# Mutating an antibody Fv against a HIRAN domain-containing protein

The starting design is an antibody Fv that sits mostly on the loops of its target, a HIRAN domain-containing protein from Microbacteriaceae. All structures and outcomes here are computed, not measured.

Target: MTTWLTEEFIAGVQHEPLAVTFGEHDLILRRSDARRNGTPGYGAELEVVEGDVVLGYITPYSEHEHGAVRADQFTVALPVLHRTLDGALGEIL

Starting design: VH: EVQLVQSGGGLVKPGGSLRLSCAASGITVSDYNMSWVRQAPGKGLEWVSVIGNNGQTRYADSVKGRFTISRDNSKNTLYLQMNSLRAEDTAVYYCARTGFDDDGYGYFDYWGQGTLVTVSS VL: DIQMTQSPSSLSASVGDRVTITCRASQSIGDDLNWYQQKPGKAPKLLIYAADTLQSGVPSRFSGSGSETEFTLTISSLHPDDFATYYCQQLDLAPPYTFGQGTKVEIK

Modelled complex:
């Protein structure tokens, strides 16, 4: 089943974290406050977490496209745009 | 010492095309996000486009589908290909580096000298 | 898109005056706010980034303050070299990176 990255989906996960299995990974998607630390360029909407480790971020762009970026590239890279959750998770992992 | 040297401007008729160049020295263009910013005569600054260090590109709505940002890493040069030009595209165009400090704050710290593009019948 | 509104659009001042320029964002941008100075026929010059951090080589009479939606550039004692147009710019969220409309500081 395709999970589309819409503003409604993002808002839902910001309200209540989402557990996702992706390949061999058990992930949590939840609200990120990276933007609130004043990090320039690419404020986050969600973080993608495995255990206690943030692997990457979902970032704003438009109603139907959201950025995905690995945590170690967040401050310097333009996030890659994706329309689906699986596309975004594939970018991060 | 960082320098961004621009070329490629001029007079062009509506519907025409033009390619702007921004040759860098003192930095490697592919290591940074690089932007084009324009300023219509007597008006303020308007961001146009950015190319990221990872090759991703973004465009202002006013130029999407008509303008293409690119770079040639072997020439250390940033480009803006402008197609389907309109009178409202008349402006001085600047290239600029998006720099970062150690905490990841971004800004435009180095600018080219500007290149005038005039779109007129 | 985040709208950046500067105030005033222009002002007249004398050498030695204290000058204050404000910038308002249409939504919170934290402290990801830059200030630029531009003189006629020249490229903009970065003065302040991260709302209050002075760029290397910029005189200490320039200072920035504010956070979230309201920001201020202050010139404590105006010098002849400071007559220029000043722009704020947000770079907090993904593009577009929006500028204020500018504030022209003119000699009285």
């Amino acid at each position: 089943m395709t999970t589309w990255l819409t503003e409604e989906f993002i808002a839902g996960v910001q309200h209540e974290p989402l557990a996702v299995t992706f390949g061999e990974h058990d992930l949590i998607l939840r609200r990120s406050d990276a933007r609130r630390n004043g990090t320039p360029g690419y404020g986050a909407e969600l973080e993608v977490v495995e255990g206690d480790v943030v692997l990457g971020y979902i970032t704003p762009y438009s109603e139907h496209e959201h950025g995905a970026v690995r945590a170690d590239q967040f401050t310097v890279a333009l996030p890659v745009l994706h329309r689906t959750l699986d596309g975004a998770l594939g970018e991060i992992l | 010492e960082v320098q961004l040297v621009q070329s490629g401007g001029g007079l062009v008729k509506p519907g025409g095309s033009l390619r702007l160049s921004c040759a860098a020295s003192g930095i490697t263009v592919s290591d940074y996000n690089m932007s084009w910013v324009r300023q219509a005569p007597g008006k303020g600054l308007e961001w146009v486009s950015v190319i990221g260090n990872n090759g991703q590109t973004r465009y202002a709505d006013s130029v999407k589908g008509r303008f293409t940002i690119s770079r040639d890493n072997s020439k250390n040069t940033l480009y803006l290909q402008m197609n389907s030009l309109r009178a409202e595209d008349t402006a001085v165009y600047y290239c600029a580096r998006t720099g970062f400090d150690d905490d990841g704050y971004g800004y435009f710290d180095y600018w080219g000298q500007g290149t005038l593009v005039t779109v007129s019948s | 898109d985040i709208q950046m509104t500067q105030s005033p659009s222009s002002l007249s001042a004398s050498v030695g005056d204290r000058v204050t320029i404000t910038c308002r964002a249409s939504q919170s941008i934290g402290d990801d706010l830059n200030w630029y100075q531009q003189k006629p026929g020249k490229a903009p010059k970065l003065l302040i980034y991260a709302a209050d951090t002075l760029q290397s080589g910029v005189p200490s009479r320039f200072s920035g303050s504010g956070s979230e939606t309201e920001f201020t550039l202050t010139i404590s004692s105006l010098h002849p070299d400071d007559f220029a147009t000043y722009y704020c710019q947000q770079l907090d969220l993904a593009p577009p990176y929006t500028f204020g409309q500018g504030t022209k500081v003119e000699i009285k």

H: and L: mark the binder's heavy and light chains, each numbered sequentially; target residues have no prefix.

H:N33, H:N54 and H:R58 hydrogen-bond to the backbone of V76, L78 and P79, respectively. H:V50, H:Q56 and L:P95 gather around L78, while H:F100 rests on V76. H:R58 also meets Y61 and the strand residue L81. This design is the first lead.

## G to E at position H:99

Will the target be bound less tightly with this glutamate in CDR-H3? No, the prediction is tighter binding, and the mutant becomes the current lead.

Neither residue touches the target steadily, so contacts do not explain the gain. Replacing a flexible glycine may steady the loop.

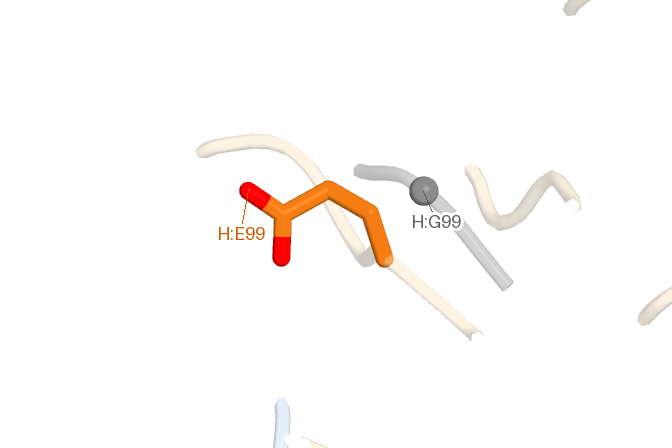
G to E at position H:99, with the old side chain gray and the new one orange; target residues, blue in close-ups, are too distant to appear. Only one of the repeated predictions is pictured each time, with dashes for its possible hydrogen bonds; only those that persist from model to model count as bonds in the text.

## Q to W at position H:56, D to M at position L:92

Would this pair strengthen the grip? No, the predicted grip is far weaker, so the current lead stays.

In the lead, H:Q56 of CDR-H2 lies against L78 and V80, while L:D92 of CDR-L3 forms a salt bridge with R36 and touches Y42. The mutant cannot be placed reliably. Tryptophan may be too bulky, but either mutation could be responsible.

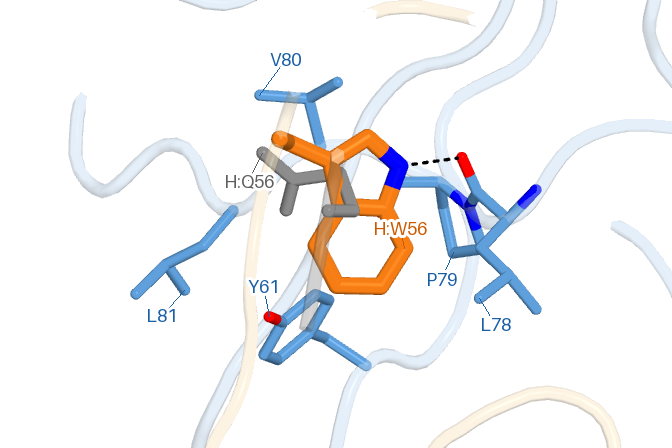
Q to W at position H:56, with L78, V80 and nearby target residues.

## G to R at position H:104, I to M at position L:29

Is this mutant a stronger binder, a weaker one, or unchanged? It is predicted to be weaker and is dropped.

The backbone of H:G104 in CDR-H3 hydrogen-bonds to R36 and N37; L:I29 in CDR-L1 only grazes T39 and P40. No dependable pose emerges for the mutant. A long, positive side chain near R36 is a plausible obstacle.

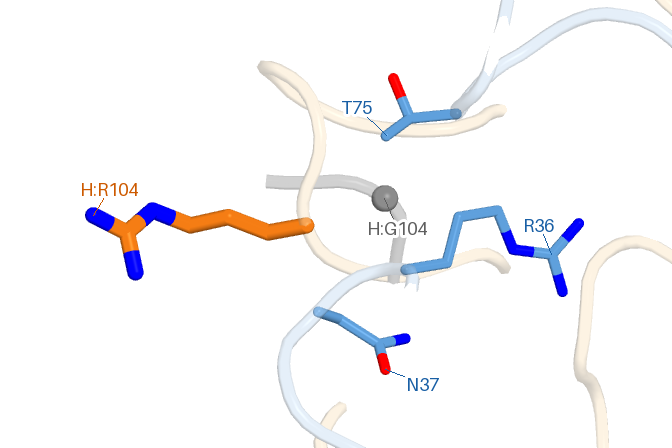
G to R at position H:104, with R36, N37 and T75.

## D to N at position L:32, A to E at position L:94

Will these light-chain mutations loosen the hold? No, the modelled hold is far tighter, making this the current lead.

In CDR-L1, L:N32 keeps aspartate's hydrogen bond to N37, gives up T39 and settles against Y42. In CDR-L3, alanine touched Y42, whereas the longer L:E94 reaches Y61. H:F100 loses its packing on V76. A neutral amide may sit more comfortably beside an aromatic ring than a charge does, though the credit cannot be divided.

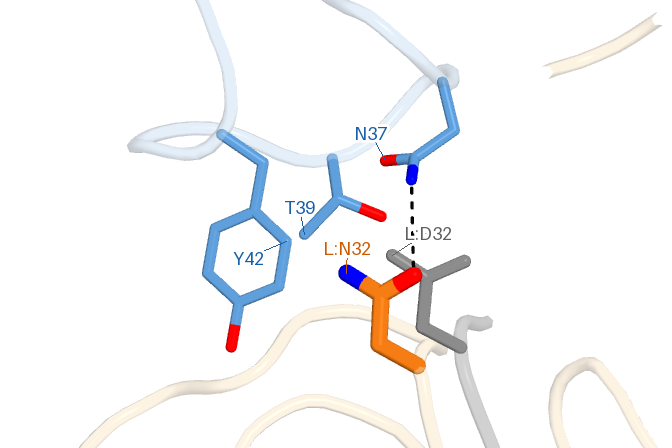
D to N at position L:32, with N37, T39 and Y42.

## Q to K at position H:56, S to D at position L:28

Would these new charges strengthen the grip? No, they are expected to weaken it, and neither is kept.

Lysine covers L78 and V80 as glutamine did. In CDR-L1, L:D28 rests on P40, where serine only brushed Y42, and L:N32 trades Y42 for a hydrogen bond to T39. Both charges land on nonpolar surfaces, which may make shedding water costly.

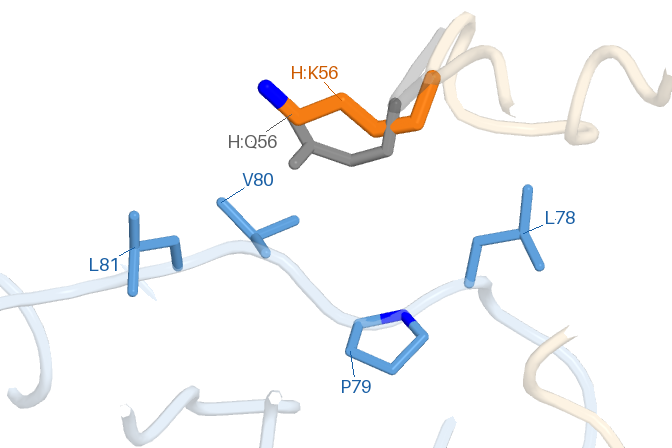
Q to K at position H:56, with L78, P79, V80 and L81.

## I to W at position L:29, L to F at position L:93

Do two aromatic rings make a stronger binder, a weaker one, or neither? A weaker one is predicted, so the current lead stands.

L:W29 touches Y42, as isoleucine now does. In CDR-L3, L:F93 keeps leucine's contacts with R36, V76, A77 and L78, adding T75 and P79. However, L:N32 loses N37 and Y42, and L:D92 loses its salt bridge. The extra bulk may displace these neighbors.

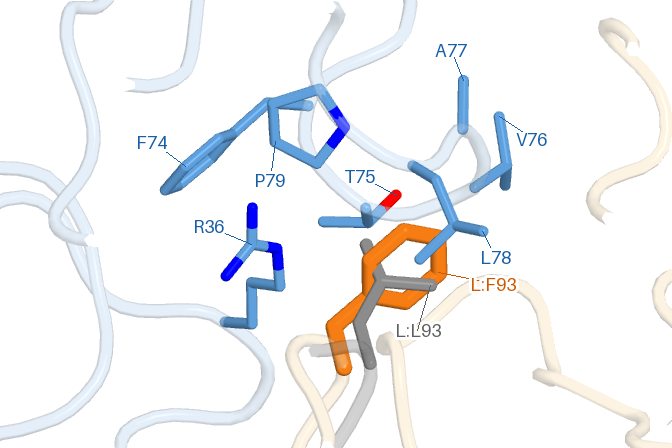
L to F at position L:93, with R36 and the loop from F74 to P79.

## V to I at position H:29, N to H at position H:33, D to L at position L:92

Will the target be held less tightly after these mutations? No, more tightly in the prediction, and all three enter the current lead.

Position H:29 in CDR-H1 still makes no steady contact. Nearby, H:H33 preserves the hydrogen bond to the V76 backbone and adds packing on A77. L:L92 stays on Y42, a suitable partner for a hydrophobic side chain, but cannot pair with R36. That salt bridge therefore seems dispensable.

L:L93 leaves V76, while the backbones of H:D102, H:D103 and H:G104 gain hydrogen bonds to T75, N37 and Y42, respectively. Better seating of CDR-H3 may explain the gain.

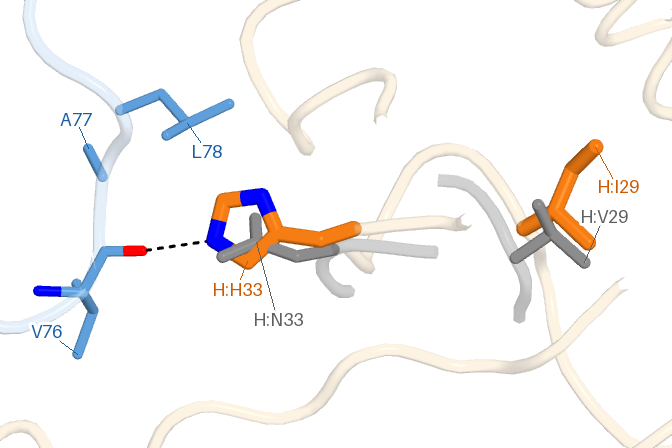
N to H at position H:33 and V to I at position H:29, with V76, A77 and L78.

## D to M at position H:101, Y to S at position H:105

Would these CDR-H3 mutations improve the grip? No, the computed grip weakens, and both are discarded.

Methionine, like aspartate, only skims T75 and V76. Serine hardly reaches N37, which tyrosine packed against. L:D31 gains a hydrogen bond to N37, but H:D103 loses one, and L:N32 leaves Y42. The tyrosine ring may help hold this region together.

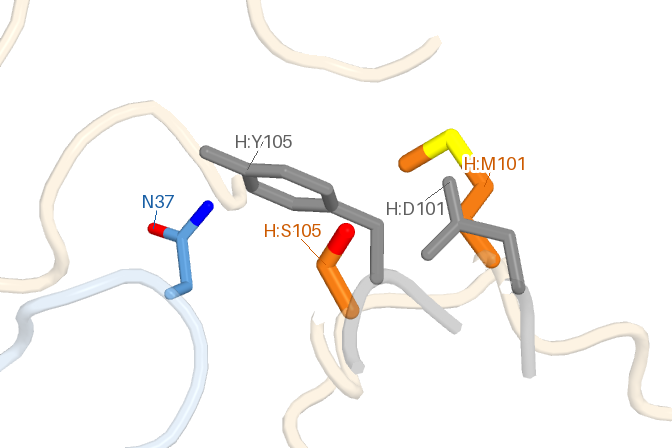
D to M at position H:101 and Y to S at position H:105, with N37.

## V to Y at position H:50, L to V at position L:93

Stronger, weaker or unchanged: where does this mutant belong? It is predicted to be far weaker, and the current lead remains.

Tyrosine in CDR-H2 presses on L78, which valine only grazed. The shorter L:V93 retains R36 and L78 but loses Y42 and A77. H:F100 gains V76 and H:Y105 hydrogen-bonds to N37, yet H:N54 loses its bond to L78, H:R58 leaves Y61, and H:D103 loses its backbone pairing with N37. Crowding in one place and a gap in another could both contribute.

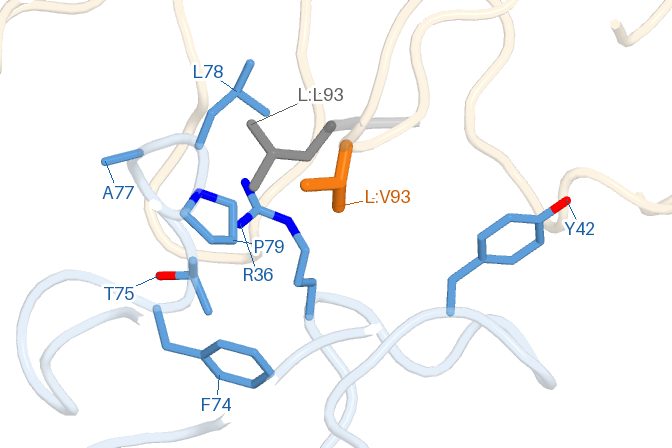
L to V at position L:93, with R36, Y42, A77, L78 and their neighbors.

## G to D at position H:104

Will aspartate here loosen the hold? Yes, looser binding is predicted, so glycine stays.

Glycine's backbone bonds to Y42. Aspartate instead bonds to N37 through its backbone, and both packs on and hydrogen-bonds to T75. L:L93 regains V76, but H:D102 loses its bond to T75 and H:D103 its bonds to N37. Since the arginine mutant also fell behind, this loop may need glycine's small size or backbone freedom.

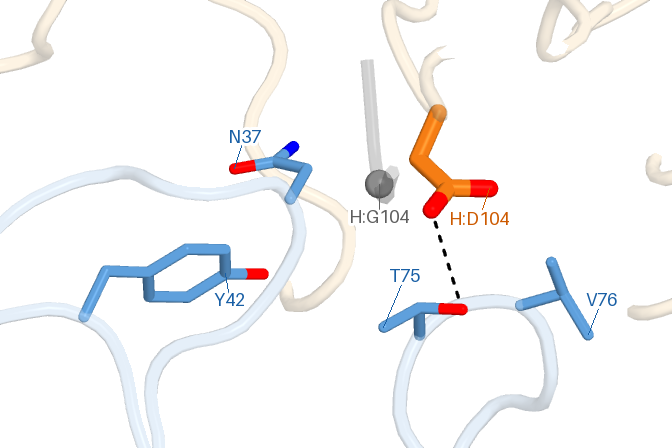
G to D at position H:104, with N37, Y42, T75 and V76.

## S to N at position L:28, L to I at position L:91

Would this pair strengthen the grip? Yes, it strengthens predicted binding and becomes the current lead.

L:N28 rests on P40, whereas serine has no steady contact in the previous lead. In CDR-L3, L:I91 gives up leucine's faint touch on Y42. Asparagine may supply the packing seen with aspartate without its charge, although neither was tested alone.

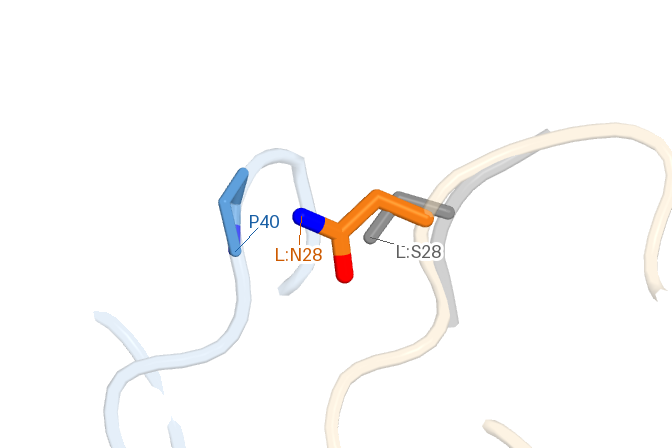
S to N at position L:28, with P40.

## F to S at position H:100, D to M at position H:103, N to I at position L:32

Is this mutant stronger, weaker or much the same? It is modelled as far weaker and is set aside.

Serine loses phenylalanine's light contact with Y42, T75 and V76. H:M103 keeps a backbone bond to N37 but loses the backbone-to-backbone pairing. L:I32 packs on N37 and Y42, yet its side chain cannot replace asparagine's hydrogen bonds to N37 and T39. H:D102 and H:G104 also lose their backbone bonds, suggesting wider disruption of the polar network.

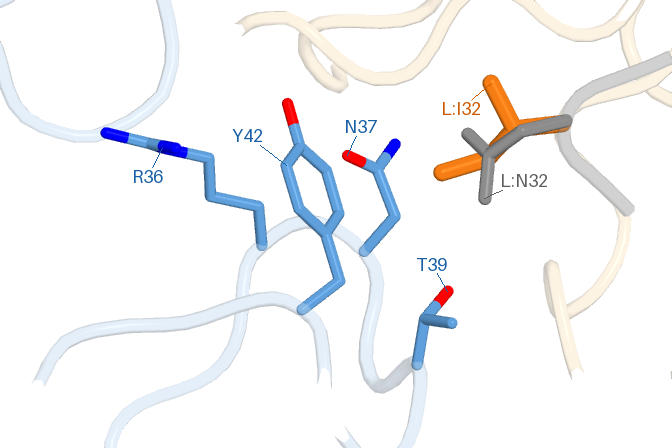
N to I at position L:32, with R36, N37, T39 and Y42.

## V to I at position H:50, D to M at position H:102, L to N at position L:92

Will the target be bound less tightly by this mutant? Yes, that is the prediction, so the current lead is retained.

H:I50 packs more fully on L78, H:M102 preserves the backbone bond to T75, and L:N92 still meets Y42. Elsewhere, H:D103 loses a bond to N37, H:G104 loses Y42, and L:N28 leaves P40. The cost appears to be indirect.

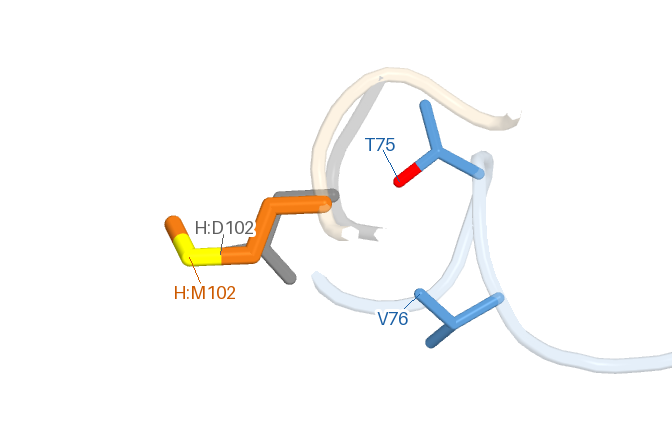
D to M at position H:102, with T75 and V76.

## L to S at position L:92, E to I at position L:94

Would these CDR-L3 mutations firm up the grip? No, a far weaker grip is expected, and neither carries forward.

Serine still touches Y42, though it offers less nonpolar surface. Isoleucine loses glutamate's contact with Y61 and just brushes P60. Backbone bonds from L:L93 and H:G104 to Y42 disappear, as does one from H:D103 to N37. Changes in CDR-L3 may thus unsettle CDR-H3.

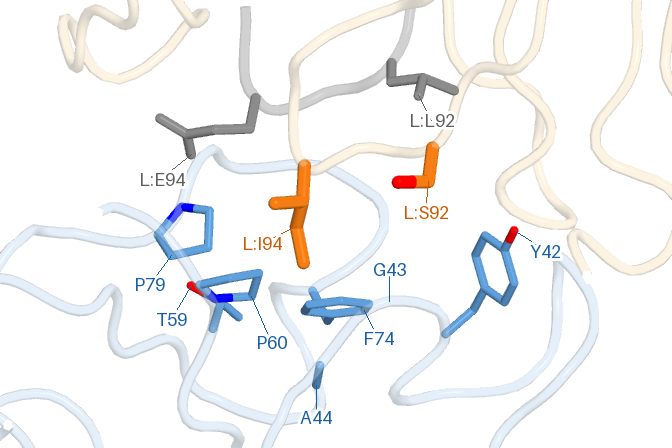
E to I at position L:94 and L to S at position L:92, with Y42, P60 and nearby target residues.

## G to L at position H:52, L to G at position L:93

Does this exchange give a stronger binder, a weaker one, or no change? The prediction is a far weaker binder, leaving the current lead in place.

H:G52 in CDR-H2 lies just within reach of L78. L:L93 spans R36, Y42, A77 and L78, and its backbone bonds to Y42. The mutant has no trustworthy pose. Glycine removes a central side chain, while the new leucine may crowd L78.

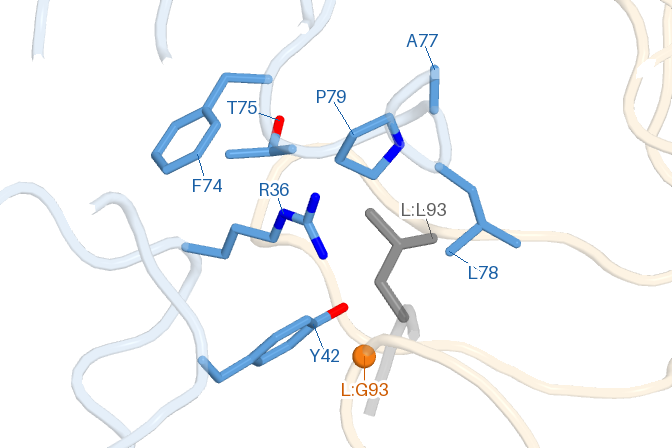
L to G at position L:93, with R36, Y42, A77, L78 and their neighbors.

## What the target wants from a binder

The best design is the lead formed by S to N at position L:28 and L to I at position L:91. It also carries H:I29, H:H33, H:E99, L:N32, L:L92 and L:E94. Its modelled interface is confident, and its predicted binding is far better than the starting design's.

Final design: VH: EVQLVQSGGGLVKPGGSLRLSCAASGITISDYHMSWVRQAPGKGLEWVSVIGNNGQTRYADSVKGRFTISRDNSKNTLYLQMNSLRAEDTAVYYCARTEFDDDGYGYFDYWGQGTLVTVSS VL: DIQMTQSPSSLSASVGDRVTITCRASQNIGDNLNWYQQKPGKAPKLLIYAADTLQSGVPSRFSGSGSETEFTLTISSLHPDDFATYYCQQILLEPPYTFGQGTKVEIK

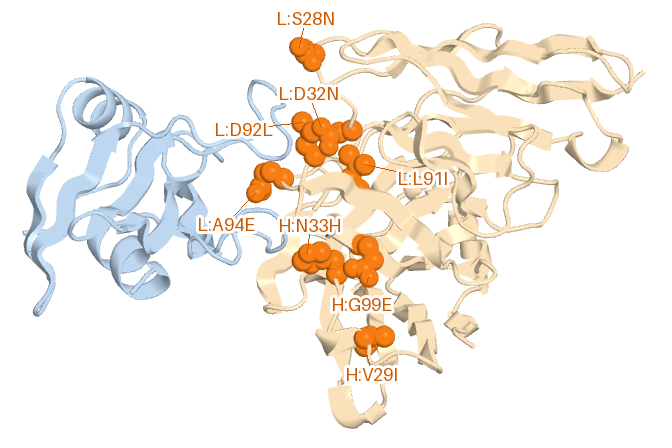
The final complex, with the target pale blue, the binder pale orange and side chains that differ from the start as orange spheres.

Along V76 to L81, the predictions favor polar side chains that hydrogen-bond to the target backbone: H:H33, H:N54, H:Q56 and H:R58. Around Y42, they favor medium-sized hydrophobic residues at L:92 and L:93, with the latter leucine bridging to A77 and L78. Neutral amides suit L:32, beside N37 and T39, and L:28, on P40, while glutamate at L:94 reaches Y61.

They also favor preserving the backbone bonds from H:D102, H:D103 and H:G104 to T75, N37 and Y42, with H:Y105 against N37. Most mutations came in groups, so individual preferences remain tentative; the clearest are glutamate over glycine at H:99 and glycine over aspartate at H:104. The predictions argue against extra bulk at H:50 and H:52, resizing L:L93, and gaining a local contact at the expense of the surrounding hydrogen bonds.